The target is an SCP2 domain-containing protein from Archaea.

Target sequence: MMGELLEKLQAKAAVFNTRLADDEGFAKMVEGKDRTVAIVVIDGPTLIARLEDNSLTQFGEGDSTDADVVIKATNETILLLLKRELSPVKAYAKGELKVKASFRDLLMMKKFF

Starting antibody Fv, with VH and VL each numbered sequentially from their first residue: VH: QVQLQQSGPEVVKPGASVKMSCKASGYTFTSEDMHWVRQKPGQGLDWIGYINPKEGETDYDEKFKGKATLTSDTSTSTAYMELSSLRSEDTAVYYCARDFSVVTDDQLEDYWGQGTLVTVSS VL: DIVMTQSPDSLAVSLGERVTMNCKSSQSLYNVALDFDFLAWYQQKPGQSPKLLIYWASIRQSGVPDRFSGSGSGTDFTLTISSVQAEDVAVYYCQQVGDKYTFGGGTKLEIK

Predicted complex (target, then binder):
Amino acid sequence: MMGELLEKLQAKAAVFNTRLADDEGFAKMVEGKDRTVAIVVIDGPTLIARLEDNSLTQFGEGDSTDADVVIKATNETILLLLKRELSPVKAYAKGELKVKASFRDLLMMKKFF
Amino acid sequence: QVQLQQSGPEVVKPGASVKMSCKASGYTFTSEDMHWVRQKPGQGLDWIGYINPKEGETDYDEKFKGKATLTSDTSTSTAYMELSSLRSEDTAVYYCARDFSVVTDDQLEDYWGQGTLVTVSS
Amino acid sequence: DIVMTQSPDSLAVSLGERVTMNCKSSQSLYNVALDFDFLAWYQQKPGQSPKLLIYWASIRQSGVPDRFSGSGSGTDFTLTISSVQAEDVAVYYCQQVGDKYTFGGGTKLEIK
Repeated sequence: MMGELLEKLQAKAAVFNTRLADDEGFAKMVEGKDRTVAIVVIDGPTLIARLEDNSLTQFGEGDSTDADVVIKATNETILLLLKRELSPVKAYAKGELKVKASFRDLLMMKKFF
Repeated sequence: QVQLQQSGPEVVKPGASVKMSCKASGYTFTSEDMHWVRQKPGQGLDWIGYINPKEGETDYDEKFKGKATLTSDTSTSTAYMELSSLRSEDTAVYYCARDFSVVTDDQLEDYWGQGTLVTVSS
Repeated sequence: DIVMTQSPDSLAVSLGERVTMNCKSSQSLYNVALDFDFLAWYQQKPGQSPKLLIYWASIRQSGVPDRFSGSGSGTDFTLTISSVQAEDVAVYYCQQVGDKYTFGGGTKLEIK
């Protein structure tokens, strides 16, 4: 389960970076941004990626202190979200998904999916 | 505790410019965008624009382009708005409001300044 | 640019009455990937700054009474107060937060 989660996250990061390269409008939205994204897996390690230099890094184990965007859920919940088998808003409303983010950063994240 | 303290009221003549301030405290100033909103007497809310204090990025509603200029000073945690070429119809209360963010362990944070009254009088 | 239209402009109701007010956007505010709408509702009481009630069209801000609810998706949104109280006298604004944070014209609620 953790191996599948990390694989899916790295695939999403790769798609995100491909879109940055292919879409000038999206690249301008991201230009000059410096953000730390943390995925706090309740039943696993915390995973960190950075948006910097118009590129999102791969996710690796790290510390969520001072992260700009924090997503917290169980491994299973995150997998269901990544597979689009669970609505993010419904999971948030039920308390199964916890989020720390500014609305402007959430707007940028809509391109991640 | 988060506070947005706005500068005091201004009375100015038509054609003048005014620069008002919004001093932030109780949070990391560069972590959130600052929005500005106009409310004319007895009327609704008009979004003016925002500034990102970290990167300096701004955007404006079309009708305020050329009218409003948003800046910030991270060393004093203060956002500024300058309004130029003022007319009587620019008489309004001007609010700063921190962009709200989702904090799942706490309430969503939504903070507004007290407003700055600008009166344009001949 | 996105235009936000609210209706009615005003209404007056008795205490305990159920009320609805409407907000329409000129463009869809729904995001398929995130499965929510970029729409917020604010309350502005006389002499006060606006206060957030509802975000993402339907999520109640913490501390907001259960009688307030938001519904709708895409271009059509509704704020409902199930049993109006005296302290609910205010102007209510919808706001799109998808691009350039446009407000609607407001709906004034009064108690008769």

No binding measurements went into any of this: the structures and the effects on binding are all computed predictions.

Round one makes a single substitution, S101E, in CDR-H3 of VH. Per the model, binding after S101E moves neither up nor down relative to the reference, which at this point is the starting design. VH S101 is a small side chain packed on target S102, in a strand at the edge of the interface. The glutamate that replaces it makes only faint contact with target K100, A101 and S102. An acid near a lysine sounds attractive, but no salt bridge forms in the model, which may be why nothing is gained. The reference stays as it was.

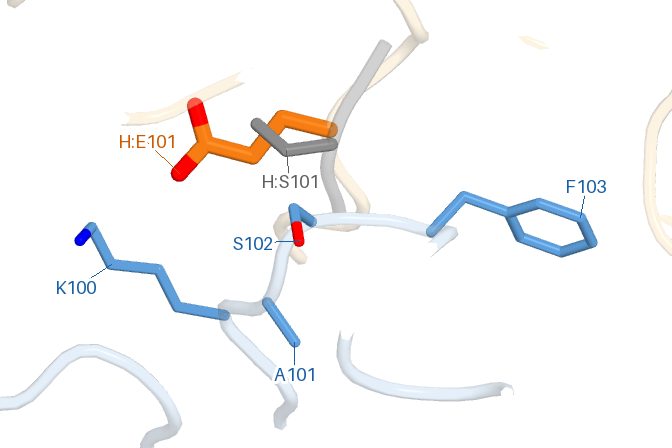
Close-up of VH S101E with target K100, A101, S102 and F103; the old side chain is gray, the new one orange and the target's residues blue. Throughout, dashed lines are the polar contacts of just the one model drawn; the description keeps to bonds found in a majority of the models.

Round two changes two neighbors in CDR-H2 of VH, K54R and E55Q. Predicted verdict on the pair: neutral for binding. VH K54 starts out hydrogen-bonded to the backbone of target D34, with target R35 close by as an unhelpful like charge. R54 keeps both features and adds a salt bridge to target D68. VH E55 starts with a salt bridge to target R35; Q55 has no charge, so it hydrogen-bonds to R35 and to the backbone of D34 instead. Nearby, VH E57 picks up a salt bridge to R35, while VH D33 loses its salt bridge to target R104. The likely reading is that gains and losses cancel, though the pair can't be split into separate effects. The reference doesn't change.

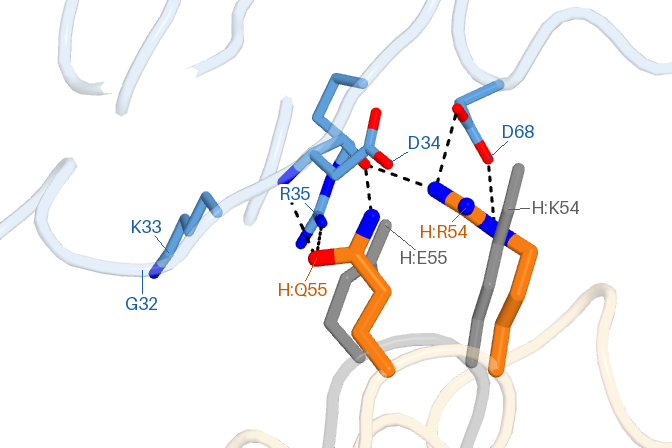
Close-up of VH E55Q and K54R with target G32, K33, D34, R35 and D68, the old binder laid onto the new pose.

Round three goes back to the same loop with K54Q in VH, on its own. With K54Q, the binder is predicted to bind the target less tightly. The lysine's hydrogen bond to the backbone of target D34 is the contact at stake, and the model offers no reliable placement for Q54, so what replaces it can't be read. One inference is that a positive charge suits this spot, since target D34 and D68 are both acidic; that also fits R54 holding up in the previous round. K54 stays in the reference.

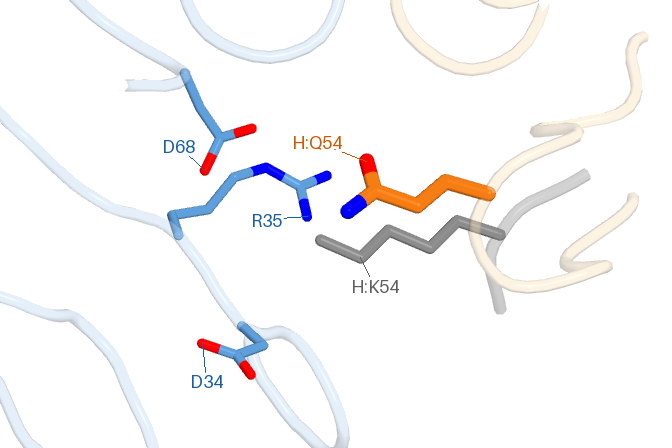
Close-up of VH K54Q with target D34, R35 and D68.

Round four pairs substitutions on two chains: S101N in CDR-H3 of VH and F38V in CDR-L1 of VL. What the pair does to binding, according to the model, is weaken it. VH S101 packs on target S102, as before. VL F38 lies against target L107 and K110, on a helix. Neither new side chain gets a trustworthy position, so the contacts don't settle the cause. Valine is much smaller than phenylalanine and would cover less of that helix, which is a plausible contributor, but the asparagine could matter too. Neither substitution is carried forward.

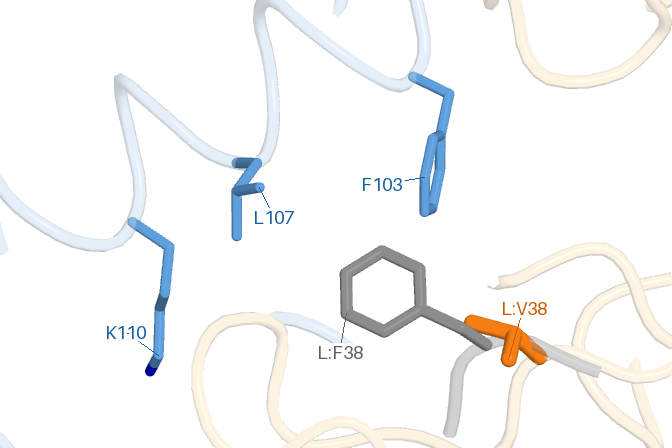
Close-up of VL F38V with target F103, L107 and K110.

Round five tries V97T in CDR-L3 of VL. Given V97T, the variant is expected to equal the reference in binding the target. VL V97 packs on target F103, and T97 does the same. The two side chains are nearly the same size and shape, so it makes sense that trading a methyl for a hydroxyl changes little here. The reference keeps V97.

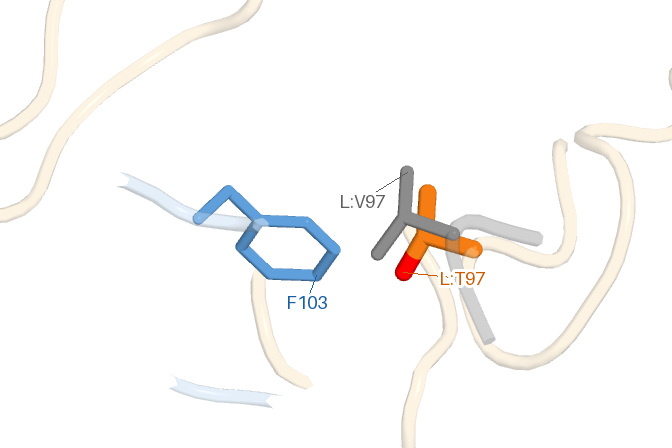
Close-up of VL V97T with target F103.

Round six puts two substitutions into CDR-L1 of VL, A33F and F38M. If both are introduced into the binder, binding to the target is predicted to weaken. VL A33 is a small residue resting on target F113, near the end of the chain, and F38 covers target L107 and K110. The model isn't sure where F33 or M38 goes, so there are no new contacts to compare. Fitting a bulky ring where an alanine sat may be costly, but losing the F38 ring is an equally fair suspect. The reference is still the starting design.

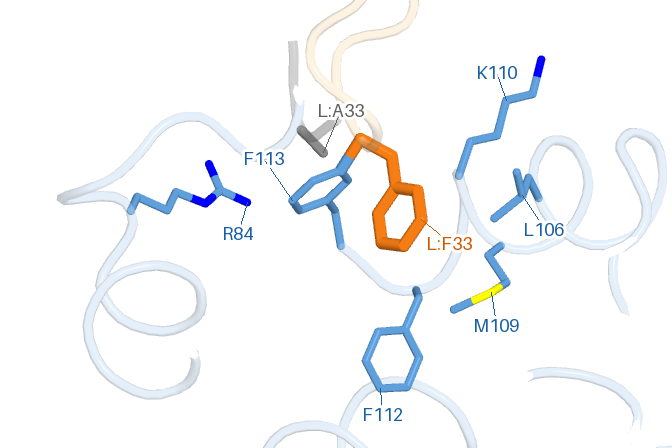
Close-up of VL A33F with target R84, L106, M109, K110, F112 and F113.

Round seven makes T104F in CDR-H3 of VH. Per the model, binding moves neither up nor down relative to the reference. VH T104 runs alongside a target strand: it packs on K98, pairs backbone to backbone with V99, and its side chain also hydrogen-bonds to the V99 backbone. F104 gives up those hydrogen bonds and packs on target V70, K72 and K98. A reasonable inference is that the added hydrophobic surface pays for the lost polar contacts. T104 remains in the reference.

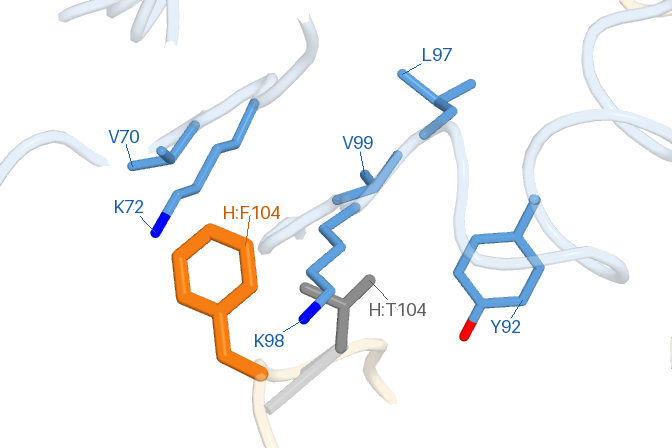
Close-up of VH T104F with target V70, K72, Y92, L97, K98 and V99.

Round eight changes adjacent CDR-H3 residues in VH, V102T and V103L. Predicted verdict: destabilizing for binding. VH V102 packs on target Y92 and V99 and pairs through its backbone with A101, while V103 only grazes V99. Neither replacement is placed with confidence. Threonine is more polar than valine, which may suit the greasy contact with Y92 and V99 less well, but the pair doesn't show which change does the damage. Both valines stay.

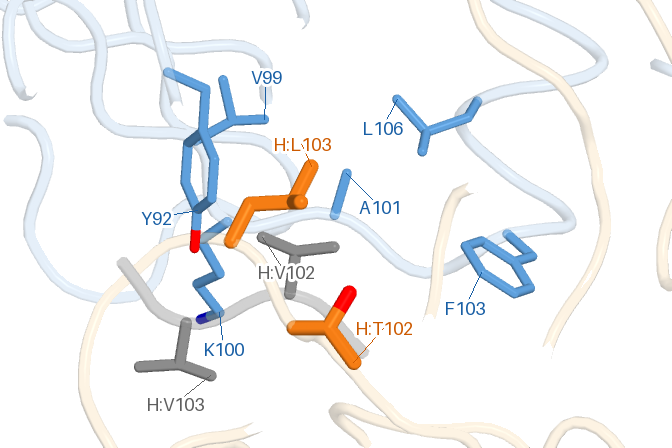
Close-up of VH V102T and V103L with target Y92, V99, K100, A101, F103 and L106.

Round nine combines D99E and D106N, both in CDR-H3 of VH. With this pair, the binder appears, in the predictions, to bind the target more tightly. VH D99 has only slight contact with target F103 and R104, whereas E99 packs on R104. VH D106 makes no lasting contact at all. N106 packs on target Y92 and K98, its side chain hydrogen-bonds to the backbones of Y92, L97 and V99, and its own backbone hydrogen-bonds to Y92. The new contacts, most of them at 106, probably account for the gain, but the two substitutions arrive together and can't be credited separately. Both are carried forward, and the reference now has E99 and N106.

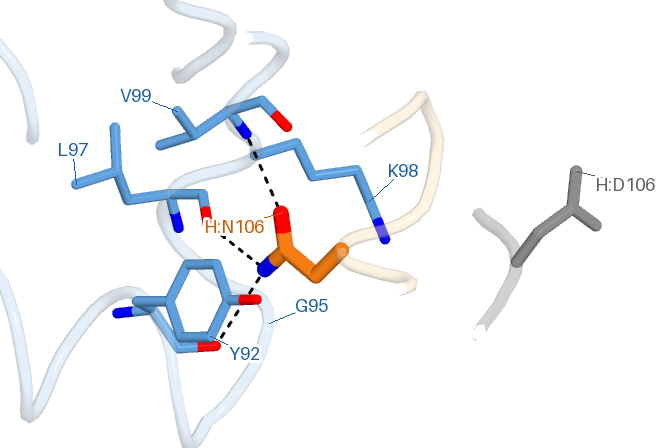
Close-up of VH D106N with target Y92, G95, L97, K98 and V99, the old binder laid onto the new pose.

Round ten adds F100I, again in CDR-H3 of VH. What F100I does to binding, per the model, is strengthen it. VH F100 pairs backbone to backbone with target F103 and packs on its ring. I100 is listed with exactly the same two contacts, so they don't explain the improvement. All that can be said is that a smaller, non-aromatic hydrophobic side chain serves at least as well against F103. I100 joins the reference.

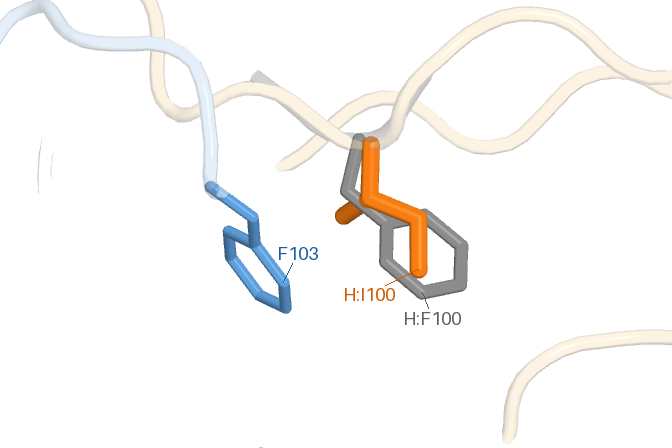
Close-up of VH F100I with target F103.

Round eleven repeats S101E in VH, now in the updated CDR-H3. Given S101E, the variant is expected to fall short of the reference in binding the target. VH S101 packs on target S102; E101 packs on K100 and S102. On paper that is slightly more contact, so the contacts don't explain the drop. The same substitution was neutral on the starting design, which suggests its effect depends on the surrounding loop. S101 stays.

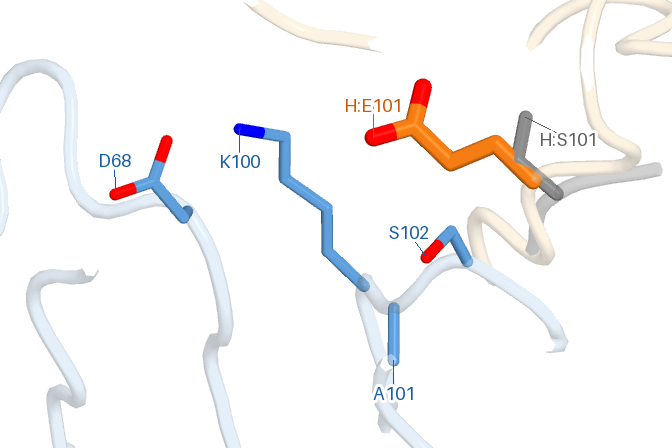
Close-up of VH S101E with target D68, K100, A101 and S102.

Round twelve moves to CDR-L1 of VL with L34Y. If L34Y is introduced into the binder, binding to the target is predicted to improve. In the reference, VL L34 packs only on target K110. Y34 packs on L106, K110 and F113, its side chain hydrogen-bonds to the backbones of L106 and K110, and its backbone pairs with V89. The one listed loss is the packing of VL I59 on Y92. Tyrosine offers both a broad ring and a polar hydroxyl, which likely suits this mixed surface better than leucine does. Y34 is carried forward with E99, I100 and N106.

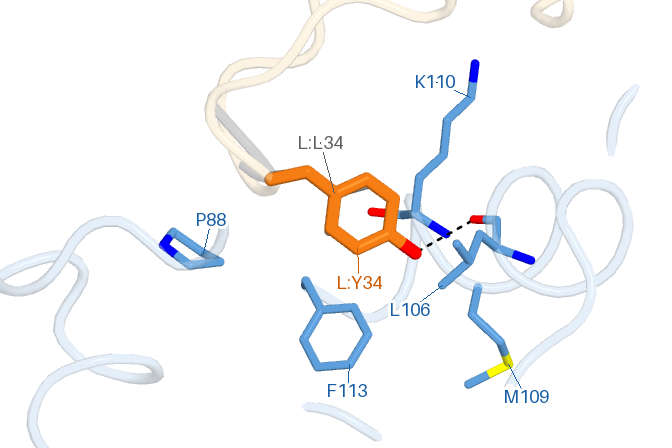
Close-up of VL L34Y with target P88, L106, M109, K110 and F113.

Round thirteen makes V103I and L108Y in CDR-H3 of VH. Per the model, binding after the pair moves downward relative to the reference. VH V103 has only a marginal contact with target V99, and I103 has no lasting one. VH L108 packs on target F103; Y108 still does, and also hydrogen-bonds to the A101 backbone. Meanwhile VH V102 shifts its packing from Y92 to K100. Trading an aromatic neighbor for a charged one may hurt a valine, but the cause remains uncertain. The reference keeps V103 and L108.

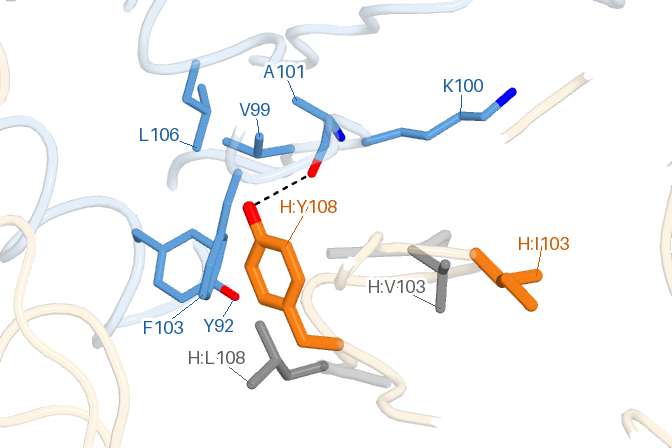
Close-up of VH L108Y and V103I with target Y92, V99, K100, A101, F103 and L106.

Round fourteen tests I100E in VH, at the position changed in round ten. Predicted verdict: destabilizing for binding. E100 keeps the backbone pairing with target F103 and still packs on it. Elsewhere, VH E32 gains a salt bridge to target R35 but sits near the like charge of target D105, and the S31 backbone hydrogen-bonds to R35. On the other side, V102 no longer packs on V99, and N106 loses its backbone hydrogen bond to Y92. The likeliest reason is that a charged side chain is a poor match for the F103 ring. I100 stays.

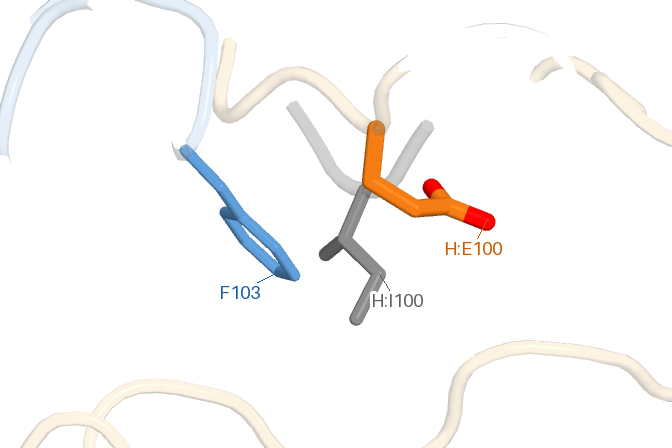
Close-up of VH I100E with target F103.

Round fifteen places two acids side by side in CDR-L1 of VL, Y34E and D35E. With this pair, the binder appears, in the predictions, to bind the target far less tightly. Every contact listed for VL Y34, with target V89, L106, K110 and F113, disappears, and E34 holds on to nothing. VL D35 hydrogen-bonds to target S87 and packs on S87 and V89; E35 only packs on S87 and K90. VL A33 also comes away from F113. A new side-chain hydrogen bond from VH E99 to the R104 backbone doesn't make up for it. Losing the tyrosine's contacts is the most visible damage, though D35E may add to it. The reference is unchanged.

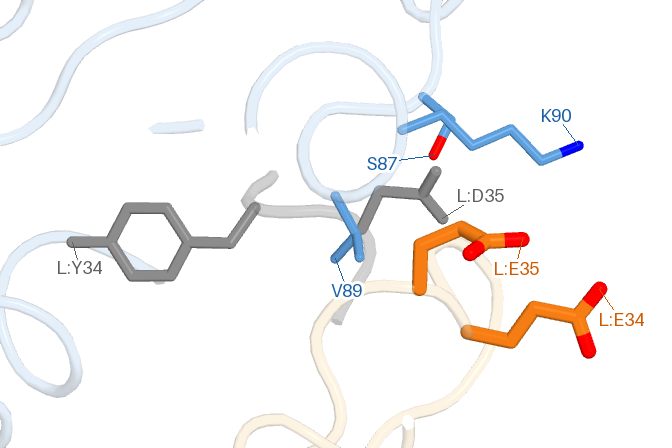
Close-up of VL Y34E and D35E with target S87, V89 and K90, the old binder laid onto the new pose.

The overall best is therefore the reference after round twelve: the starting design plus D99E, F100I and D106N in VH and L34Y in VL. It is predicted to bind far better than the start.

Final sequence: VH: QVQLQQSGPEVVKPGASVKMSCKASGYTFTSEDMHWVRQKPGQGLDWIGYINPKEGETDYDEKFKGKATLTSDTSTSTAYMELSSLRSEDTAVYYCAREISVVTDNQLEDYWGQGTLVTVSS VL: DIVMTQSPDSLAVSLGERVTMNCKSSQSLYNVAYDFDFLAWYQQKPGQSPKLLIYWASIRQSGVPDRFSGSGSGTDFTLTISSVQAEDVAVYYCQQVGDKYTFGGGTKLEIK

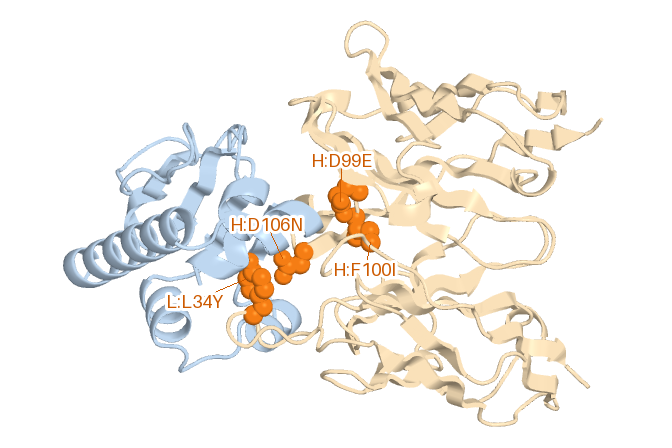
The whole final complex, with the target pale blue, the binder pale orange and the side chains that differ from the start shown as orange spheres.

As for what this target wants, the predictions favor a hydrophobic center with polar and charged contacts around it. Against target F103, VH 100 should be hydrophobic, with isoleucine ahead of phenylalanine and glutamate a step back from isoleucine; VL 97 accepts valine or threonine. On the helix around L106 to K110, VL 34 does best as tyrosine, and F38 is worth keeping, since both rounds that replaced it lost, although each carried a second change. Along the target strand, VH V102 and V103 are safest left alone, with the same caveat about paired changes, while VH 104 tolerates threonine or phenylalanine. N106 and E99 in VH are favored as a pair. VH 54 should stay positive near D34 and D68: glutamine loses there, while arginine holds even alongside E55Q. The things to avoid are an acid at VH 100, the paired acids at VL 34 and 35, and the assumption that a glutamate at VH 101 will profit from nearby K100, because it never helps here and costs binding in the improved loop.